Mutational analysis of a minibinder against a tautomerase family protein

A phenylalanine on an exposed strand is the landmark of this site on a tautomerase family protein from Gammaproteobacteria. The starting design, a 71-residue minibinder, pairs its own strand with that target strand and lays its third helix against the aromatic ring. All structures and outcomes described here are computed predictions, and none comes from an experiment.

Target sequence: MPLYTVSTFNPIPQDKKQIIAKGITDTHCEITGAPAQFVQVLFFHGIKINKKQIAYVTGSIRSGRDASTKNKIITGFKEVIVNAIVTKQTNDSIGPERVSVVLQDVPAKWAIEGGAIMPEPGQEAEWLEKYAN

Starting binder sequence: QKKPRIIIIDLPLERETVIKYAEEQLKKSKKHPGFPQAKELFKEFKENPDDSDDAMIKFMERFVFLLRNYQ

In silico complex, binder last:
């Protein structure tokens, strides 16, 4: 964990999905210090939401991160998605307000990675030495 | 080698497609430690007539989470 879901009405082109998934992963890891191998990104399309929104992101993250950390994640994800989807040629007026991001806490003990219960935030290095052989 | 692993799954959010995807994933994941919970979650999803986007997203998020890769 985390698991991030990006949902849109139209399918995102494959090259842009790669950019978004990498940007989400990099943003999460830079802000939290978590290993990139814990991050999964899932895409859906065909959602029936407010058409003024360009994307809806949901995230399940390990409990124990404060509001400042979560806000940095939310802000960073909005910029990643806008920069990947919006081009200067067509939609200069579309900004991060057109991306919705909702985060949900999940206790680490409810998550399994590599057959082992996930570490609490900040305990990843010892966990990786023990279980990620 | 600790290269980032980016998993990309992209599905049309349609009930029949979600069901087909889940059936295929359960078939491949019988030895996964999350298989019993994922199978039960899928049964509950199939029995619930709620076709909303939110219901399908919640199911898929939980289902994918239960079947994360392990070694």
């Amino acid at each position: 964990m985390p698991l991030y879901t990006v949902s849109t009405f139209n399918p995102i082109p494959q090259d842009k999905k790669q950019i978004i998934a990498k940007g989400i992963t990099d943003t999460h890891c830079e802000i939290t210090g978590a290993p990139a191998q814990f991050v999964q990104v899932l895409f859906f399309h065909g959602i029936k939401i407010n058409k003024k929104q360009i994307a809806y992101v949901t995230g399940s993250i390990r409990s124990g991160r404060d509001a400042s950390t979560k806000n940095k994640i939310i802000t960073g994800f909005k910029e990643v998605i806008v920069n990947a989807i919006v081009t200067k040629q067509t939609n200069d007026s579309i900004g991060p307000e057109r991306v919705s991001v909702v985060l949900q806490d999940v206790p680490a003990k409810w998550a399994i990675e590599g057959g082992a219960i996930m570490p609490e935030p900040g305990q990843e290095a010892e966990w990786l030495e023990k279980y990620a052989n | 080698q600790k290269k980032p692993r980016i998993i990309i799954i992209d599905l049309p959010l349609e009930r029949e497609t979600v069901i087909k995807y889940a059936e295929e994933q359960l078939k491949k994941s019988k030895k996964h430690p999350g298989f019993p919970q994922a199978k039960e979650l899928f049964k509950e999803f199939k029995e619930n007539p709620d076709d909303s986007d939110d219901a399908m997203i919640k199911f898929m998020e939980r289902f994918v989470f239960l079947l994360r890769n392990y070694q």

The landmark is target Phe44, initially surrounded by binder Leu11, Leu13, Ile57 and Met60. Each trial mutates the parent, meaning the best binder so far, and is compared with it.

Trial 1 assesses the P12E variant, which is predicted to bind as strongly as the parent. Proline and glutamate both rest against target His45 from the end of the binder strand, and the added charge finds no new partner. The parent is kept.

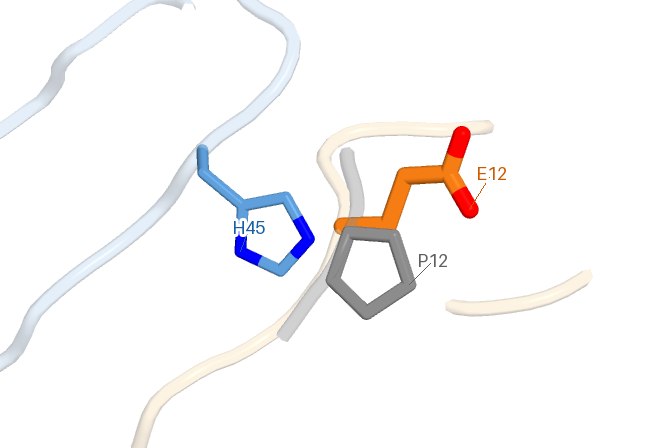
P12E beside target His45, with the old side chain gray, the new one orange and target residues blue. These views use one predicted model apiece and draw its polar contacts as dashes; the text follows the consensus of the predictions, so the two can differ.

In trial 2, predicted affinity for the K2R/L11N variant goes down. In the parent, Lys2 only grazes target Gln37, whereas Leu11 covers target Phe44 and forms backbone hydrogen bonds with Phe43 and His45. The variant cannot be placed reliably. A polar asparagine beside the ring is the likelier cause, although neither mutation is tested alone.

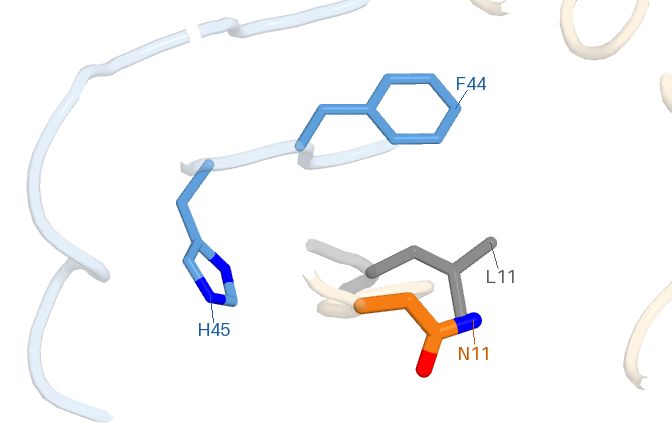
L11N with target Phe44 and His45.

All told, the I7S variant of trial 3 is expected to bind about as well as the parent. This strand position gives up its packing against target Gln40 and gains a backbone hydrogen bond to target Val41. The two changes may offset each other, and serine is not adopted.

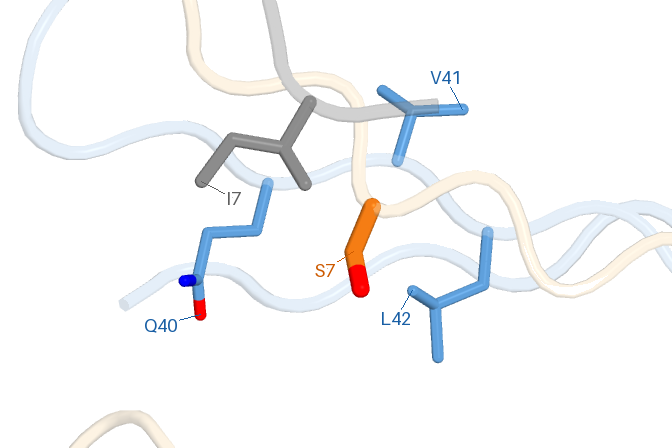
I7S with target Gln40, Val41 and Leu42.

In trial 4, I9P with D10V appears to compromise predicted binding. Binder Ile9 lies against target Leu42 and bonds to the Phe43 backbone, while binder Asp10 forms a salt bridge with target Lys17 and a hydrogen bond with His45. No dependable complex emerges for the variant. Proline lacks the amide hydrogen used in strand pairing and valine lacks a charge, so either could be responsible.

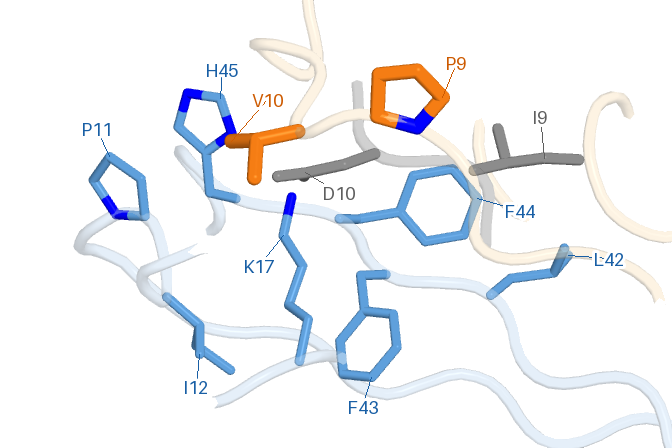
I9P and D10V with target Lys17, Leu42, Phe43 and His45.

Trial 5 assesses the I7Q variant, which is predicted to bind more strongly than the parent. Glutamine keeps isoleucine's packing against target Gln40, adds a hydrogen bond to it, and pairs with the target Val41 backbone. Serine makes that backbone bond without a net gain, which suggests that the longer polar side chain matters. I7Q is carried forward.

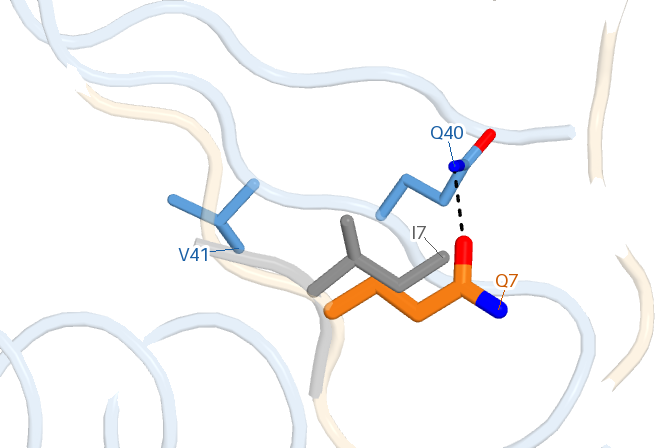
I7Q with target Gln40 and Val41.

In trial 6, computed affinity for the D10Q/V64H variant falls. Glutamine cannot reproduce the salt bridge from binder Asp10 to target Lys17, and histidine puts a larger, polar ring where binder Val64 meets target Leu3. The variant's position on the target is uncertain, so both explanations remain inferences.

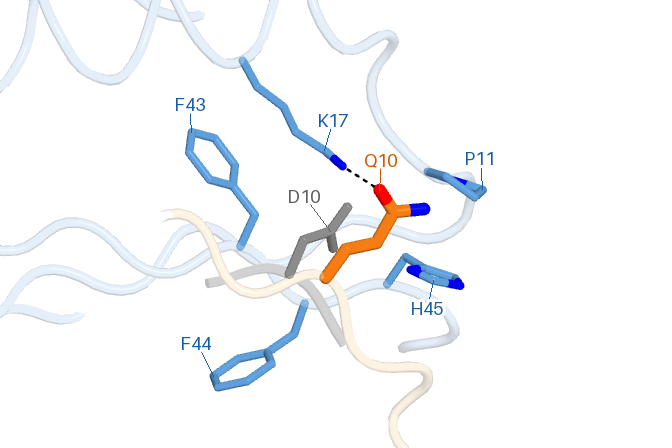
D10Q with target Lys17, Phe43 and His45.

Overall, the M56K/I57K/F65L/Q71N variant of trial 7 binds more strongly in the model. On the third helix, binder Lys57 retains isoleucine's contact with target Phe44, reaches Thr5 and hydrogen bonds to Thr58, as suits a hydrocarbon stem with a polar tip. Binder Leu65 exchanges phenylalanine's contacts with target Met1 and Ala111 for Leu3, Glu113 and a backbone bond to Gly114. Binder Lys56 has no stable partner here, and Asn71 only brushes the target's C terminus. Positions 57 and 65 are plausible contributors, but no mutation is isolated. All four are carried forward, although binder Gln7 loses its hydrogen bonds.

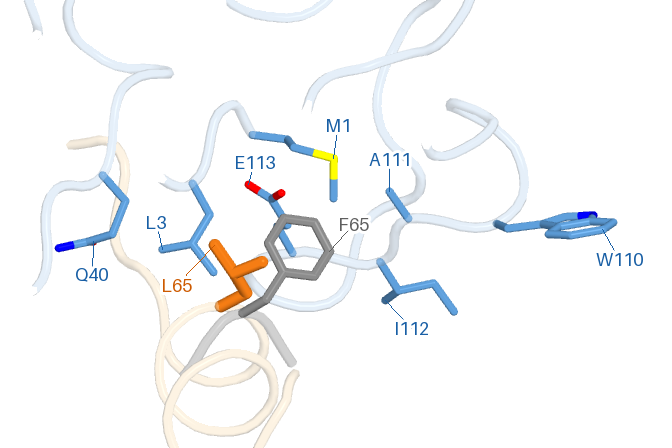
F65L with target Met1, Leu3, Ala111 and Glu113.

In trial 8, R68Y appears to weaken modelled binding. From the binder's terminal loop, Arg68 hydrogen bonds to the backbone of target Gln37, Phe38 and Val39 and forms a salt bridge with Glu113. Tyrosine keeps only the bond to target Gln37 and the packing against Gln40. This cluster of carbonyls beside an acid probably prefers a charged group with several donors.

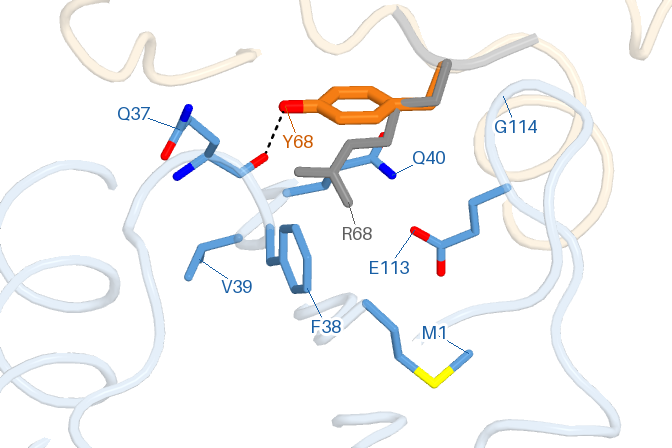
R68Y with target Gln37, Phe38, Val39, Gln40 and Glu113.

Trial 9 assesses the D53G/R62Y/L65I/Y70H variant, which is predicted to bind far less strongly than the parent. Binder His70 loses tyrosine's packing against target Phe38 and Trp127 and its hydrogen bond to Glu113. Binder Ile65 keeps target Leu3 but trades Glu113 and Gly114 for Ala111, while binder Gly53 and Tyr62 make little or no contact. Glycine and a β-branched isoleucine may also destabilize the third helix, and the loss cannot be assigned to one mutation.

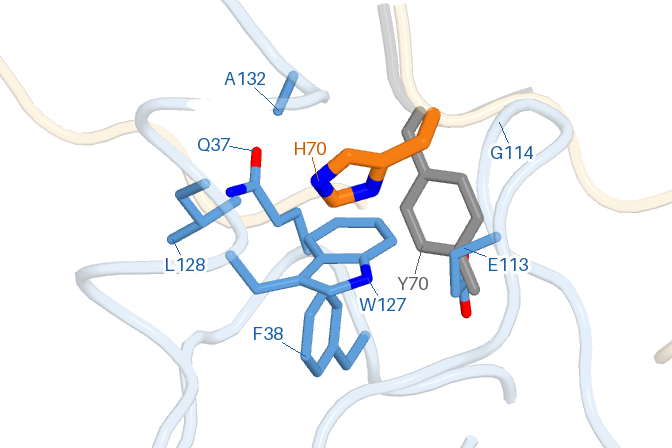
Y70H with target Gln37, Phe38, Glu113 and Trp127.

In trial 10, predicted affinity for the E61D variant goes down. Binder Glu61, on the third helix, lies against target Leu3 and hydrogen bonds to Thr5. Aspartate bonds to both target Thr5 and Thr58 but loses Leu3, and nearby binder Val64 and Leu65 also shed contacts. The charge is unchanged, so side-chain length seems to matter.

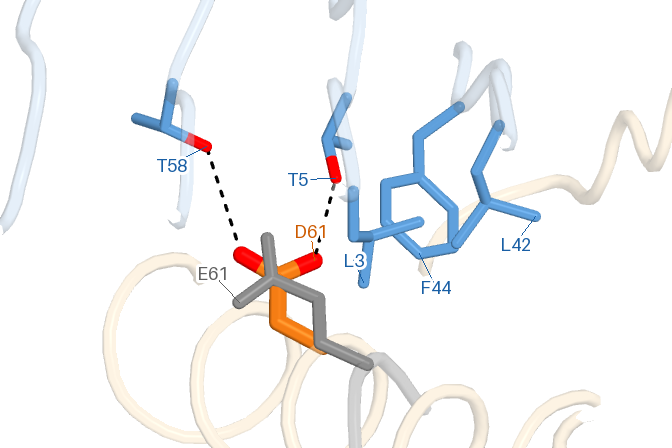
E61D with target Leu3, Thr5 and Thr58.

All told, the D10E/L13A variant of trial 11 is expected to bind more strongly. Binder Glu10 preserves the salt bridge to target Lys17 and the hydrogen bond to His45, and binder Ala13 still touches target Phe44 and Ile47. These unchanged partners do not explain the gain. Nearby, binder Gln7 and Ile9 gain backbone bonds to target Val41, so the strand may sit better. Both mutations enter the parent, with their separate effects unknown.

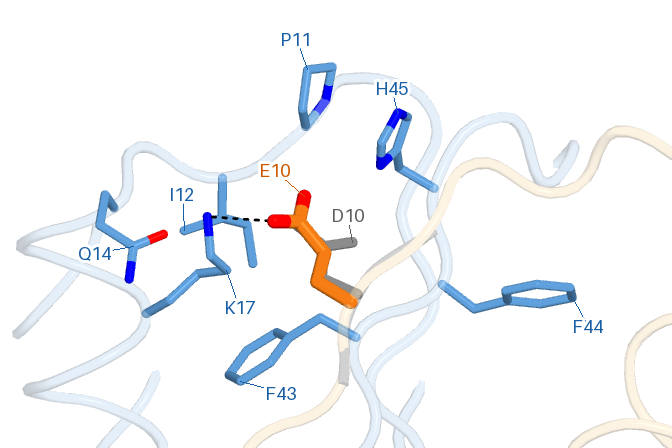
D10E with target Lys17, Phe43 and His45.

In trial 12, L11I with L65A appears to impair computed binding. Binder Ile11 still meets target Phe44 but loses leucine's backbone bond to His45. Binder Ala65 gains a backbone bond to target Gly114 but no longer reaches Leu3. Poorer strand pairing, reduced hydrophobic cover or both could account for the result.

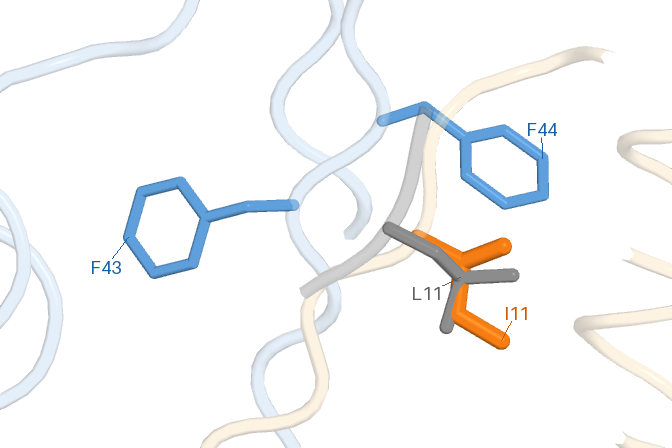
L11I with target Phe43 and Phe44.

Trial 13 assesses the I6V/A13P/V18T/L65K variant, which is predicted to bind far more weakly than the parent. No reliable arrangement is found, leaving only the parent's contacts as a guide. Valine shortens the binder side chain facing target Ala21 and Lys22, and proline may disrupt the backbone bond to target His45. Threonine and lysine bring polarity next to target Phe44 and Leu3, respectively. Any of these may contribute.

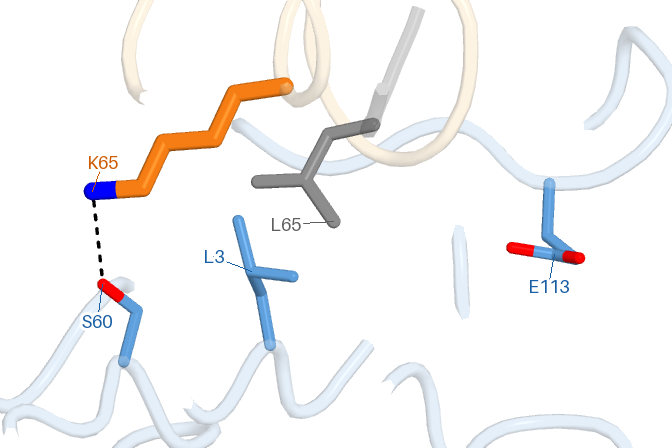
L65K with target Leu3, Ser60 and Glu113.

In trial 14, predicted affinity for the E61M variant drops sharply. The parent's Glu61 lies against target Leu3 and Thr5 and hydrogen bonds to Thr5 and Thr58, whereas the variant has no trustworthy placement. Methionine offers length without a carboxylate, which suggests that the two threonine hydroxyls need a good acceptor here.

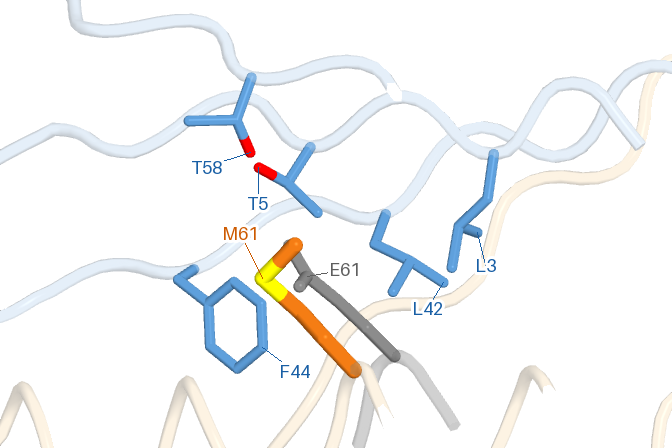
E61M with target Leu3, Thr5 and Thr58.

Overall, the I6L variant of trial 15 binds far more strongly in the model. In the loop before the binder strand, leucine keeps isoleucine's contacts with target Ala21 and Lys22 and also reaches Thr25. Branching farther from the backbone may let the same volume fit this face of the target helix better. I6L is carried forward.

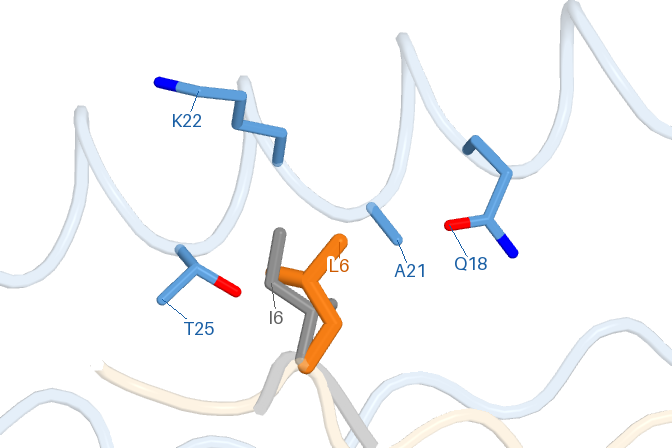
I6L with target Gln18, Ala21, Lys22 and Thr25.

In trial 16, P4G with Q37K appears to be neutral for predicted binding. Binder Gly4 loses proline's contact with target Ala36. On the binder's second helix, Lys37 forms a salt bridge with target Glu113, where glutamine only skimmed Gly115. The effects may cancel or may both be small, and the parent is kept.

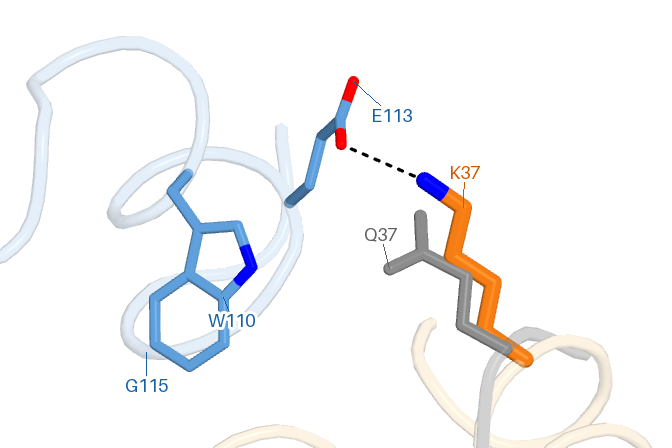
Binder Q37K with target Trp110, Glu113 and Gly115.

Trial 17 assesses the L66N variant, which is predicted to bind less strongly than the parent. Binder Leu66 makes only glancing contact with target Ile117, and asparagine has no consistent partner, so the contacts explain little. Asparagine's low helix propensity may instead unsettle the third helix.

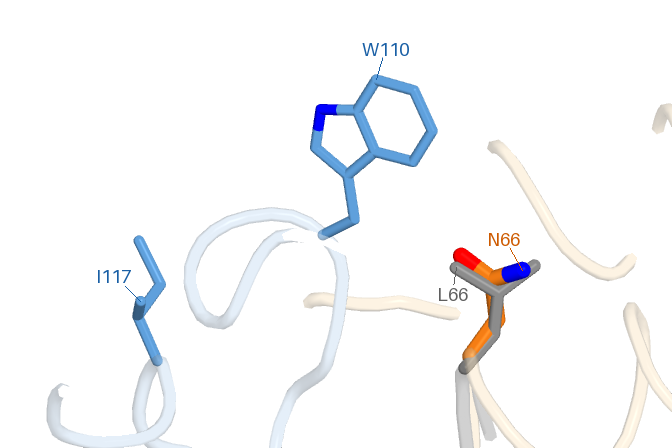
L66N with target Trp110 and Ile117.

The best design is the product of trial 15, carrying I6L, I7Q, D10E, L13A, M56K, I57K, F65L and Q71N. It is predicted to bind far better than the starting design, and its interface is modelled with confidence.

Final binder sequence: QKKPRLQIIELPAERETVIKYAEEQLKKSKKHPGFPQAKELFKEFKENPDDSDDAKKKFMERFVLLLRNYN

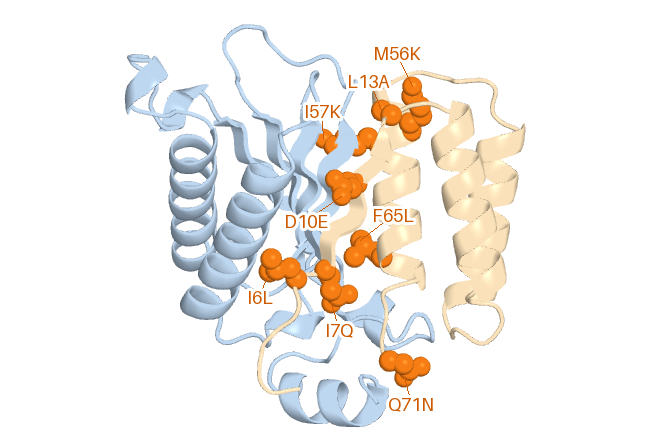
The final complex, with the target pale blue, the binder pale orange and side chains that differ from the start as orange spheres.

The predictions favor a binder whose residues 7 to 13 pair with the backbone of target Val41, Phe43 and His45. Along this stretch they favor glutamine at binder position 7 beside target Gln40, an acid at 10 facing target Lys17, and leucine at 11 against target Phe44. Binder Ile9, Ala13, Met60 and the stem of Lys57 extend the nonpolar cover over target Leu42 and Phe44. Leucine at binder position 6, against the target helix, gives the largest predicted gain from a single mutation.

On the binder's third helix and the loop after it, the predictions favor glutamate at 61 for target Thr5 and Thr58, nonpolar side chains at 64 and 65 for target Leu3, leucine at 66, and arginine at 68 for the target backbone around Phe38. They disfavor shortening or removing the acid at 61, asparagine at 66 and tyrosine at 68. Less certainly, because these mutations are tested only in combination, they also disfavor proline at binder positions 9 or 13, loss of the charge at 10, and small polar residues against target Phe44.